Researcher: The target is the rRNA small subunit methyltransferase F RNA-binding PUA-like domain-containing protein from a candidate division WOR-3 bacterium.

Target sequence: MVEKILKEIKNRFGIPEEVFTNWKLVLAGDLWIMSDEAYAFPIKNFSRRGIRLVRVYRDGYKLTTAGIQIFGKYATRNVLEISPEQVEDYLEGKDLFMNSSNVENGQVIVKCGDDYLGSGLYVNGKIKNQLPKGRRWY

Starting nanobody, numbered sequentially: QVQLVESGGGLVQPGGSLRLSCVDSRSFFSGYIKNWYRQAPGKERELVAALKYGGTAKYADSVKGRFTISRDNAKNTVYLQMRDLKPEDTAVYYCNLYNALLGEEGPWGQGTQVTVSS

Predicted structure:
């Protein structure tokens, strides 16, 4: 199951599976990633042990914001560059409008320069913002 | 557990240069807004420079044209290059990181002392 999820992430974003080899991966509804130290400390609240890497849905997988900030630099596909002006709109939870780029409909990794920010949903020139409500402080 | 480490301060003559570094051990470095603050004796801590997402820099008026903020995401490091230093730049300099996308404030480090004196 974990191997299938990592292959789907690789197929979507080009992130090699080997970037995860120095981490502990735990499937508990969603896919979690944690250090060896955190894994050895068995508390039930996974948000205090590690980071949610991938949300698991009936019909797919979604790389999380934290996952993108750590591992997005390894992606080679479906990565969308936005301008500094668009970063402000993205942080405010607004949808973005773009001409066609080298991305496919579905989840994209949003970056600005060397900064990997988070997720978007690309549909035919529109990027639906997927930042959680209340993340607008700056 | 999580630690910011500032370095690169010291004693320098007016007109001199220093390069400050701030290293963060956390994995989310690219998702942080990077800030440098300073605090002189008897004064409040003030923002000196900020590096916004995408690399856009903001500076206090008192340091524009003399200070440059930058980062190296591969090294989890933010820099403050200070040139043409003046006695009024004497302060403890602190970096502070804020992740607006995850709603996470970083801690404050111990700071690094910059002293500009002849």
């Amino acid at each position: 199951m974990v191997e299938k999820i990592l292959k789907e992430i690789k197929n979507r974003f080009g992130i090699p599976e080997e970037v995860f080899t120095n981490w502990k991966l735990v499937l508990a509804g969603d896919l979690w990633i944690m250090s060896d130290e955190a894994y050895a400390f068995p508390i039930k609240n996974f948000s205090r042990r590690g980071i949610r890497l991938v949300r698991v849905y009936r019909d797919g997988y979604k790389l999380t914001t934290a996952g993108i900030q750590i591992f997005g630099k390894y992606a080679t596909r479906n990565v969308l560059e936005i301008s500094p002006e668009q970063v402000e709109d993205y942080l405010e939870g607004k949808d973005l409008f773009m001409n066609s780029s080298n991305v496919e409909n579905g989840q994209v990794i949003v970056k600005c320069g060397d900064d990997y920010l988070g997720s978007g949903l690309y549909v035919n020139g529109k990027i639906k913002n997927q930042l959680p409500k209340g993340r607008r402080w700056y | 557990q999580v630690q910011l480490v500032e370095s690169g301060g010291g004693l320098v003559q007016p007109g001199g240069s220093l390069r400050l570094s701030c290293v963060d051990s956390r994995s989310f470095f690219s998702g942080y807004i990077k800030n440098w603050y300073r605090q002189a004796p008897g004064k409040e801590r003030e923002l000196v420079a900020a590096l916004k997402y995408g690399g856009t820099a903001k500076y206090a008026d008192s340091v524009k044209g003399r200070f440059t903020i930058s980062r190296d995401n591969a090294k989890n490091t933010v820099y403050l290059q200070m040139r043409d230093l003046k006695p009024e730049d004497t302060a403890v300099y602190y970096c502070n990181l804020y992740n607006a996308l995850l709603g996470e404030e970083g801690p404050w480090g111990q700071g690094t002392q910059v002293t500009v004196s002849s």

Modeller: All structures and binding outcomes here are inferred by computation, and none is measured.

Researcher: Does the binder mutation Leu102Arg retain, exceed or fall short of the binding of the starting design, our first reference?

Modeller: It is predicted to fall short. Leu102 in CDR3 rests against the target's Thr65 and Ala66, whereas the arginine variant has no reliable pose. A long, charged side chain probably suits this small helical patch poorly.

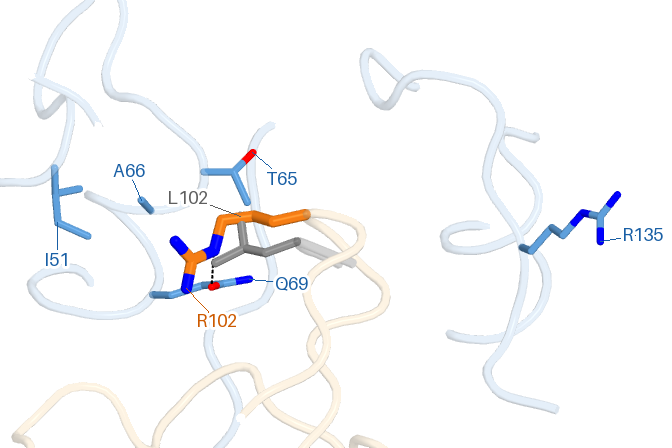
Leu102Arg near target Thr65 and Ala66, with the old side chain gray, the new one orange and target residues blue. Each close-up shows one of several predicted models, with close polar atoms joined by dashes; the description keeps to bonds found in a majority of the models.

Researcher: Does Leu102Val weaken or strengthen the association?

Modeller: It weakens the predicted association, again leaving the pose uncertain. Valine is hydrophobic but shorter, which suggests that reaching the target's Thr65 and Ala66 takes leucine's length or shape. Leu102 stays.

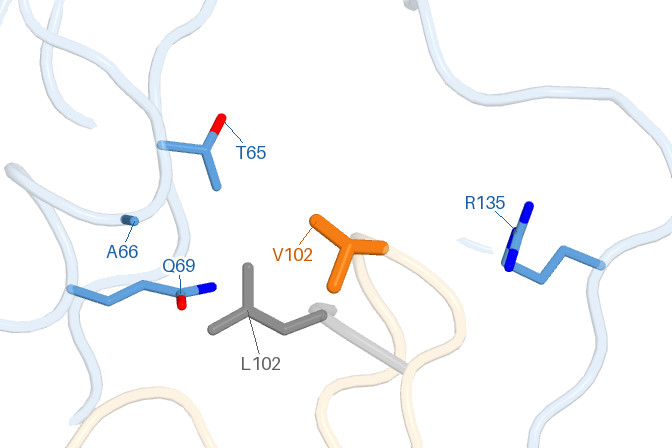
Leu102Val near target Thr65, Ala66 and Gln69.

Researcher: Could you check whether Leu101Trp gives the target a stronger partner?

Modeller: Yes, a stronger one by prediction, and it becomes the reference. This CDR3 leucine touches the target's Tyr90, Leu91, Leu117 and Leu131. Tryptophan keeps Tyr90 and Leu117, reaches Thr65, Val110 and Gly118, and hydrogen-bonds to the Ser119 backbone. Its indole probably fills this largely hydrophobic pocket better while supplying a donor that leucine's side chain lacks.

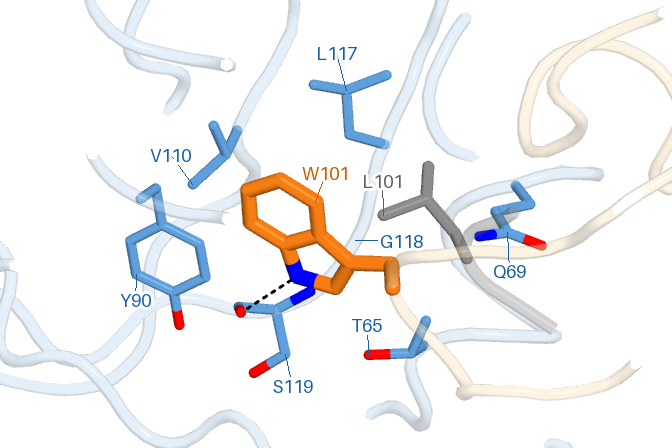
Leu101Trp among target Tyr90, Val110, Leu117 and Ser119.

Researcher: I'm curious whether Ile33Tyr leaves the target bound more firmly.

Modeller: No, about as firmly in the model, so isoleucine stays. Tyrosine keeps this CDR1 position's contact with target Trp137 and adds Leu91. Elsewhere, binder Lys52 and Lys58 reach Trp137, but binder Tyr53 loses Leu91, so gains and losses may cancel.

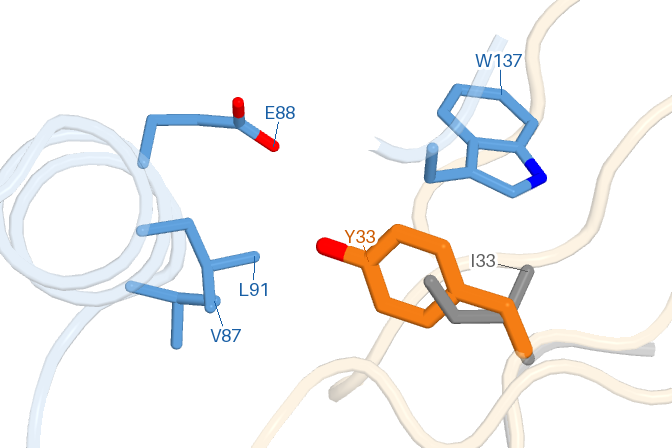
Ile33Tyr beside target Leu91 and Trp137.

Researcher: Does Lys52Val match, exceed or fall short of the reference?

Modeller: Its predicted binding exceeds it, and the mutation is carried forward. Lys52 in CDR2 forms a salt bridge with target Glu88, while valine only grazes that area. Binder Lys58 takes over the bridge, and binder Tyr98 gains contact with target Arg135. Lys58 may simply be the better placed partner for Glu88.

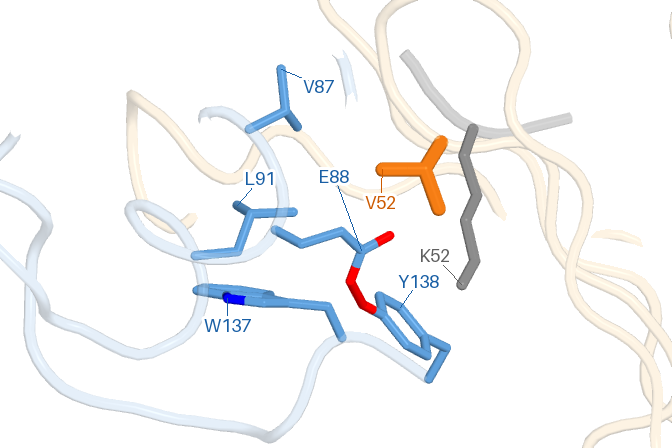
Lys52Val near target Glu88, Leu91 and Tyr138.

Researcher: Does the reversion Trp101Leu weaken or strengthen the association?

Modeller: It greatly weakens the modelled association. Leucine still meets the target's Tyr90, Leu117 and Leu131 and regains Leu91, but gives up Thr65, Val110, Gly118 and the Ser119 hydrogen bond. That supports the case for a large ring here, and tryptophan stays.

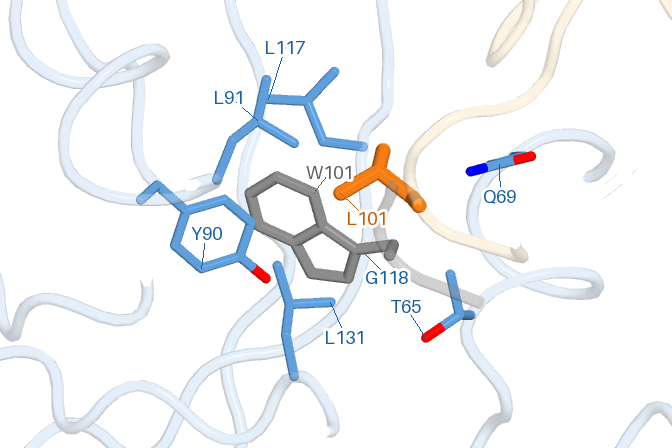
Trp101Leu among target Tyr90, Leu91, Leu117 and Leu131.

Researcher: Would Phe28Asp give the target a stronger partner?

Modeller: No, the prediction is an equivalent one, so the reference stands. Both side chains lie against the target's Gln69 and Ile70 from CDR1. Since a small acid can replace it, the aromatic ring seems to contribute little.

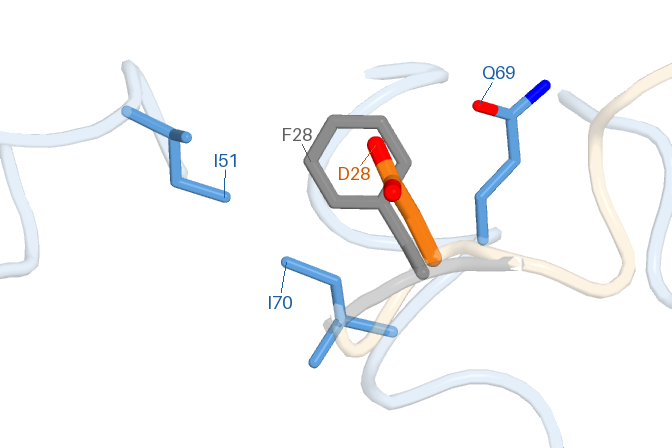
Phe28Asp beside target Ile51, Gln69 and Ile70.

Researcher: Is the target held more firmly with Gly103Trp?

Modeller: No, less firmly, as computed. Gly103 in CDR3 only brushes target Pro132, and tryptophan covers Pro132, Arg135 and Arg136. However, binder Tyr98 loses target Arg135, and binder Trp101 loses target Leu131. The added bulk may unsettle its neighbours, and glycine is kept.

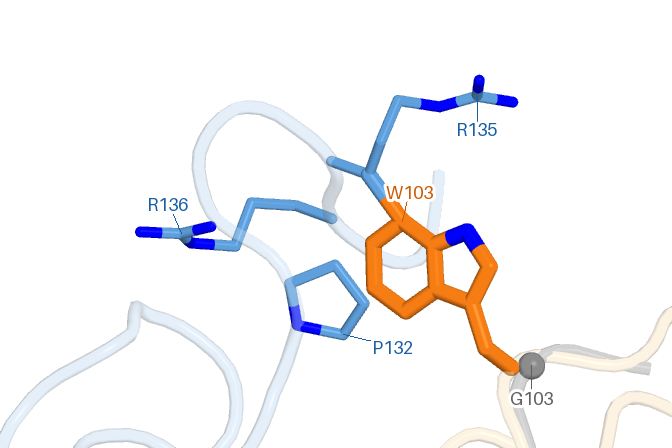
Gly103Trp near target Pro132, Arg135 and Arg136.

Researcher: Does Tyr98Lys retain, exceed or fall short of the reference's binding?

Modeller: It is predicted to exceed it, making this the new reference. Tyr98 in CDR3 leans on the target's Arg135 and Trp137. Lysine keeps Trp137 and hydrogen-bonds to the Arg136 backbone, while binder Ser30 and Ile33 also gain contacts. Its flexible stem plausibly lies along the ring while delivering the amine to a carbonyl.

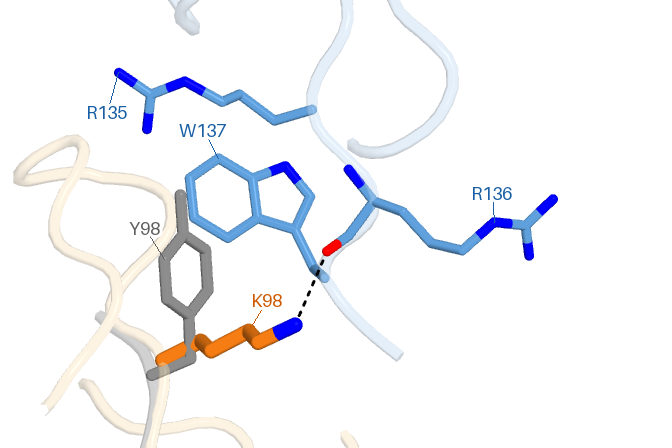
Tyr98Lys beside target Arg135, Arg136 and Trp137.

Researcher: Does Ser27Lys weaken or strengthen the association?

Modeller: It does neither in the prediction, so serine stays. This CDR1 residue hardly reaches target Ile70, and lysine merely skims Gly50, Ile51 and Ile70. The position appears too peripheral for the extra length or charge to count.

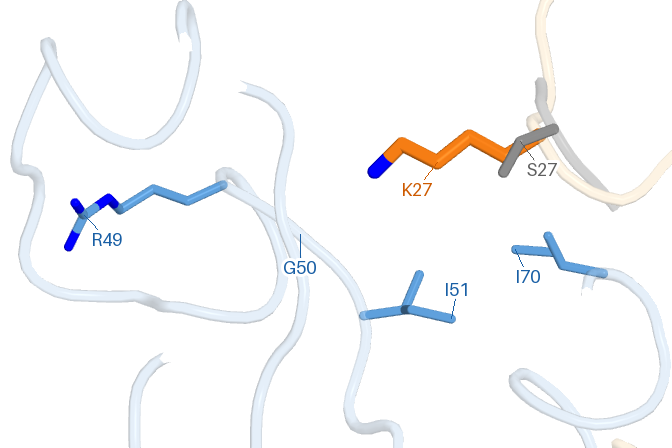
Ser27Lys near target Gly50, Ile51 and Ile70.

Researcher: Could you check whether Gly31Leu makes a stronger partner?

Modeller: No, a much weaker one is predicted, and it is dropped. Glycine in CDR1 makes only glancing contact with the target's Gln69 and Tyr116. Leucine presses against Ala66, Gln69 and Ile70, but binder Ser30 loses its hydrogen bond to the Gln69 backbone. The loop may need glycine's small size or flexibility to sit properly.

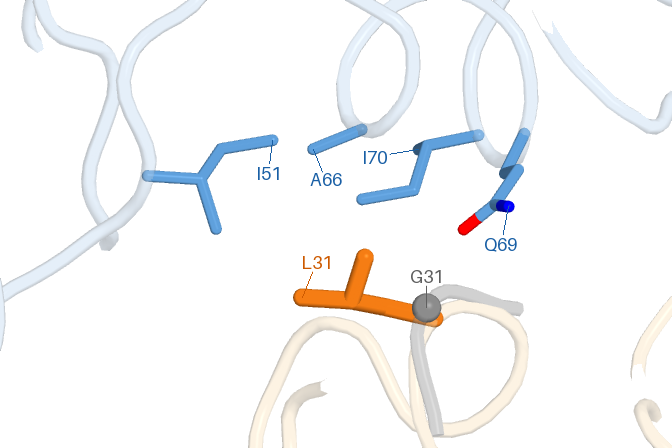
Gly31Leu near target Ala66, Gln69 and Ile70, with the old binder laid onto the new pose.

Researcher: I'd like to know whether Gly103Lys leaves the target bound more firmly.

Modeller: No, far less firmly in the model. In the current reference, the Gly103 backbone hydrogen-bonds to target Arg135. Lysine scarcely meets that arginine, and binder Lys98 loses its bond to target Arg136. Charge repulsion could contribute, but neutral tryptophan also fares poorly, so a need for glycine is the simpler inference.

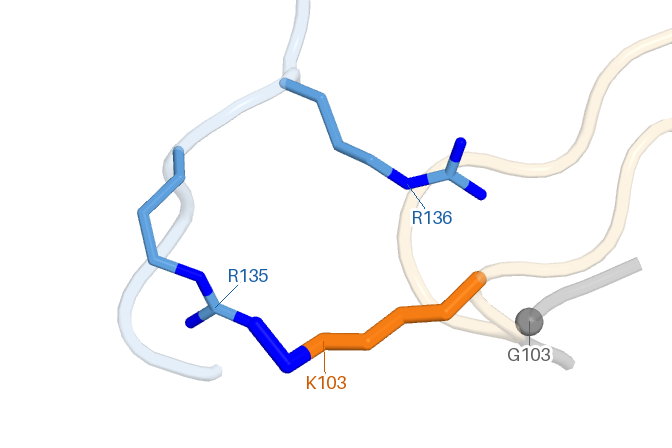
Gly103Lys near target Arg135 and Arg136, with the old binder laid onto the new pose.

Researcher: Does Gly54Ser equal, exceed or fall short of the reference?

Modeller: Its computed binding falls far short. Gly54 in CDR2 hydrogen-bonds through its backbone to target Asp115. Serine bonds to Glu88 instead, and the pose shifts. Despite some new contacts, binder Phe28 leaves target Ile51 and Ile70, and binder Ser30 trades target Gln69 for Asp115. Even a small side chain seems to disturb the fit, so glycine remains.

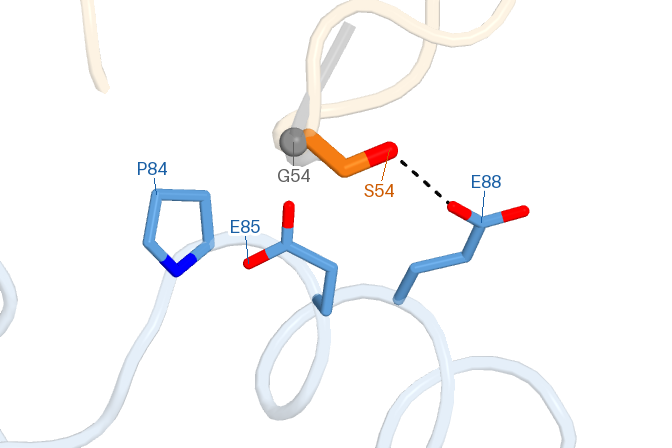
Gly54Ser near target Pro84, Glu85 and Glu88, with the old binder laid onto the new pose.

Researcher: Does Lys98Ser strengthen or weaken the association?

Modeller: It weakens it, by prediction, so lysine stays. Serine hydrogen-bonds to the backbone of target Trp137, but loses lysine's packing against that residue and its bond to target Arg136. It is probably too short to do both jobs.

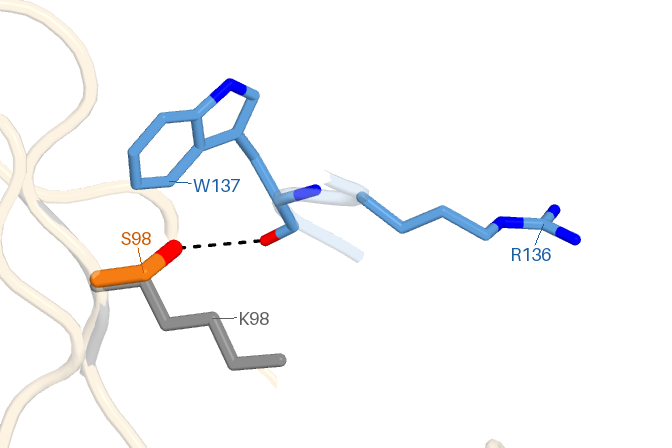
Lys98Ser beside target Arg136 and Trp137.

Researcher: With Lys98 in the binder this round, does Trp101Leu give the target a stronger partner?

Modeller: No, a far weaker one is expected. Leucine again sits among the target's Tyr90, Leu91, Leu117 and Leu131, without tryptophan's wider reach or its bond to Ser119. The preference for tryptophan holds in this background too.

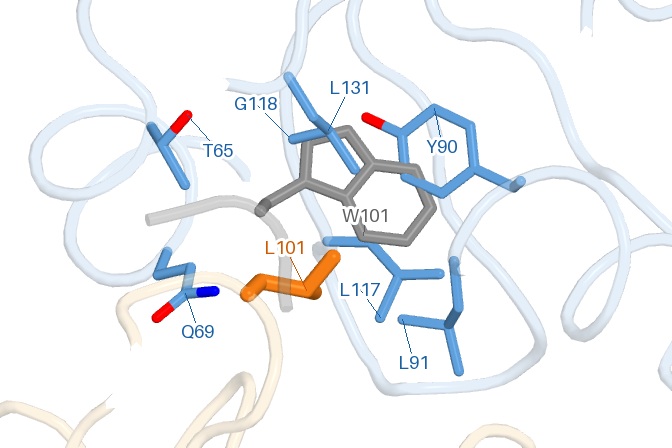
Trp101Leu among target Thr65, Tyr90, Leu117 and Gly118.

Researcher: Does Asn99Trp leave the target more firmly bound?

Modeller: No, much less firmly, according to the model. Asn99 in CDR3 hydrogen-bonds to target Gln69. The variant cannot be placed with confidence, so its contacts are unknown, but a bulky ring may not fit where the small amide does. Asparagine is retained.

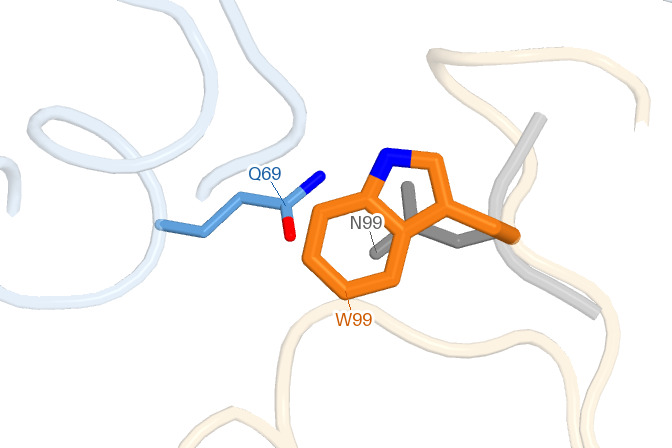
Asn99Trp near target Gln69, with the variant laid onto the earlier design's pose.

Researcher: Does Lys58Met retain, exceed or fall short of the reference's binding?

Modeller: It is predicted to fall far short, and lysine stays. Lys58 in CDR2 pairs with target Glu88 and rests on Tyr138, while the methionine variant yields no dependable pose. Methionine is similarly long but uncharged, which points to the salt bridge as the important loss.

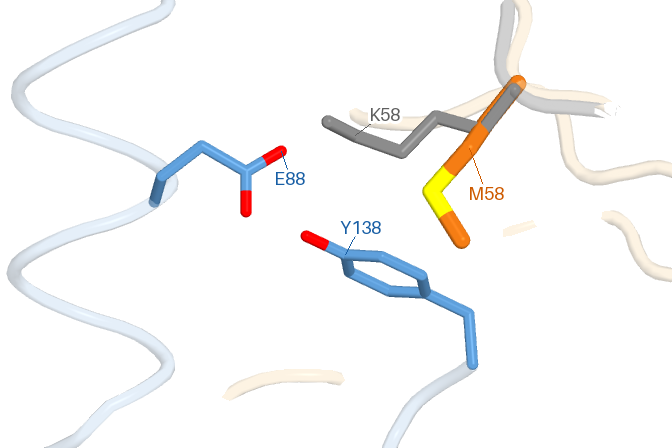
Lys58Met near target Glu88 and Tyr138, with the variant laid onto the earlier design's pose.

Researcher: Does Ser27Asn weaken or strengthen the association?

Modeller: Neither, as modelled, so the reference is unchanged. Asparagine sits closer against target Ile70 than serine does, while binder Lys98 loses its bond to target Arg136. The contacts do not settle whether these changes cancel or are both minor.

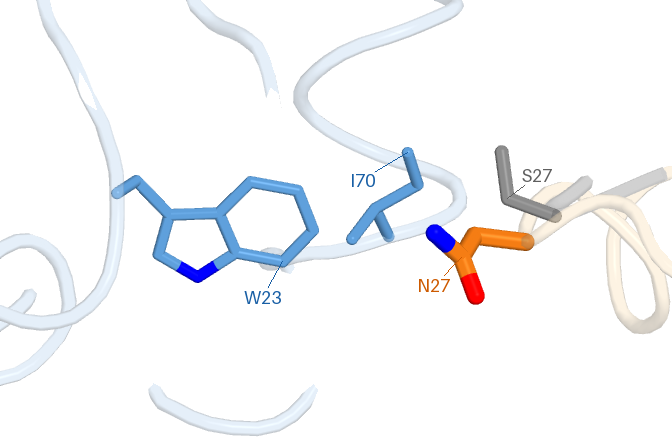
Ser27Asn near target Trp23 and Ile70.

Researcher: Which design is best overall?

Modeller: The one carrying Lys52Val, Tyr98Lys and Leu101Trp. Its predicted binding is far better than the starting design's, and its interface is modelled with confidence.

Its sequence is: QVQLVESGGGLVQPGGSLRLSCVDSRSFFSGYIKNWYRQAPGKERELVAALVYGGTAKYADSVKGRFTISRDNAKNTVYLQMRDLKPEDTAVYYCNLKNAWLGEEGPWGQGTQVTVSS

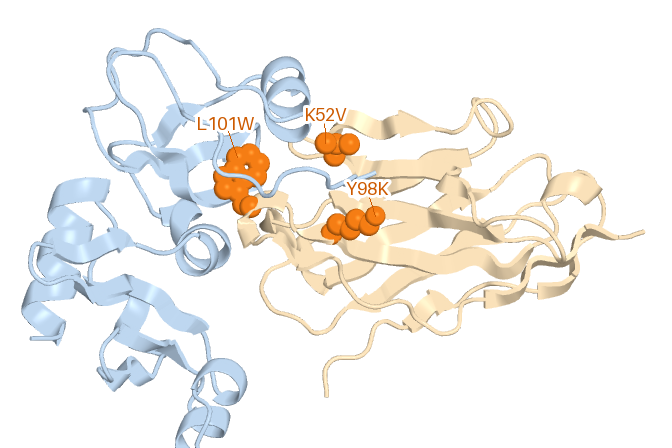
The whole final complex, with the target pale blue, the binder pale orange and side chains that differ from the start as orange spheres.

Researcher: What does this target want from a binder?

Modeller: In CDR3, the predictions favor tryptophan at 101, filling the pocket around the target's Tyr90, Val110 and Leu117 and bonding to Ser119. Around it they favor leucine at 102 against target Thr65 and Ala66, a small amide at 99 for Gln69, and lysine at 98 along Arg136 and Trp137. In CDR2, they favor a positive charge at 58 for target Glu88, with compact valine rather than lysine at 52. The binder's framework Arg71 also pairs with target Asp115, though no round tests it.

Binder positions 27, 28 and 33 tolerate the mutations tried, without predicted gain. The predictions argue against shrinking 101, shortening or charging 102, putting bulk at 99 and neutralizing 58. They also favor keeping the glycines at 31, 54 and 103, where every replacement tried lowers modelled binding, even when it makes new contacts.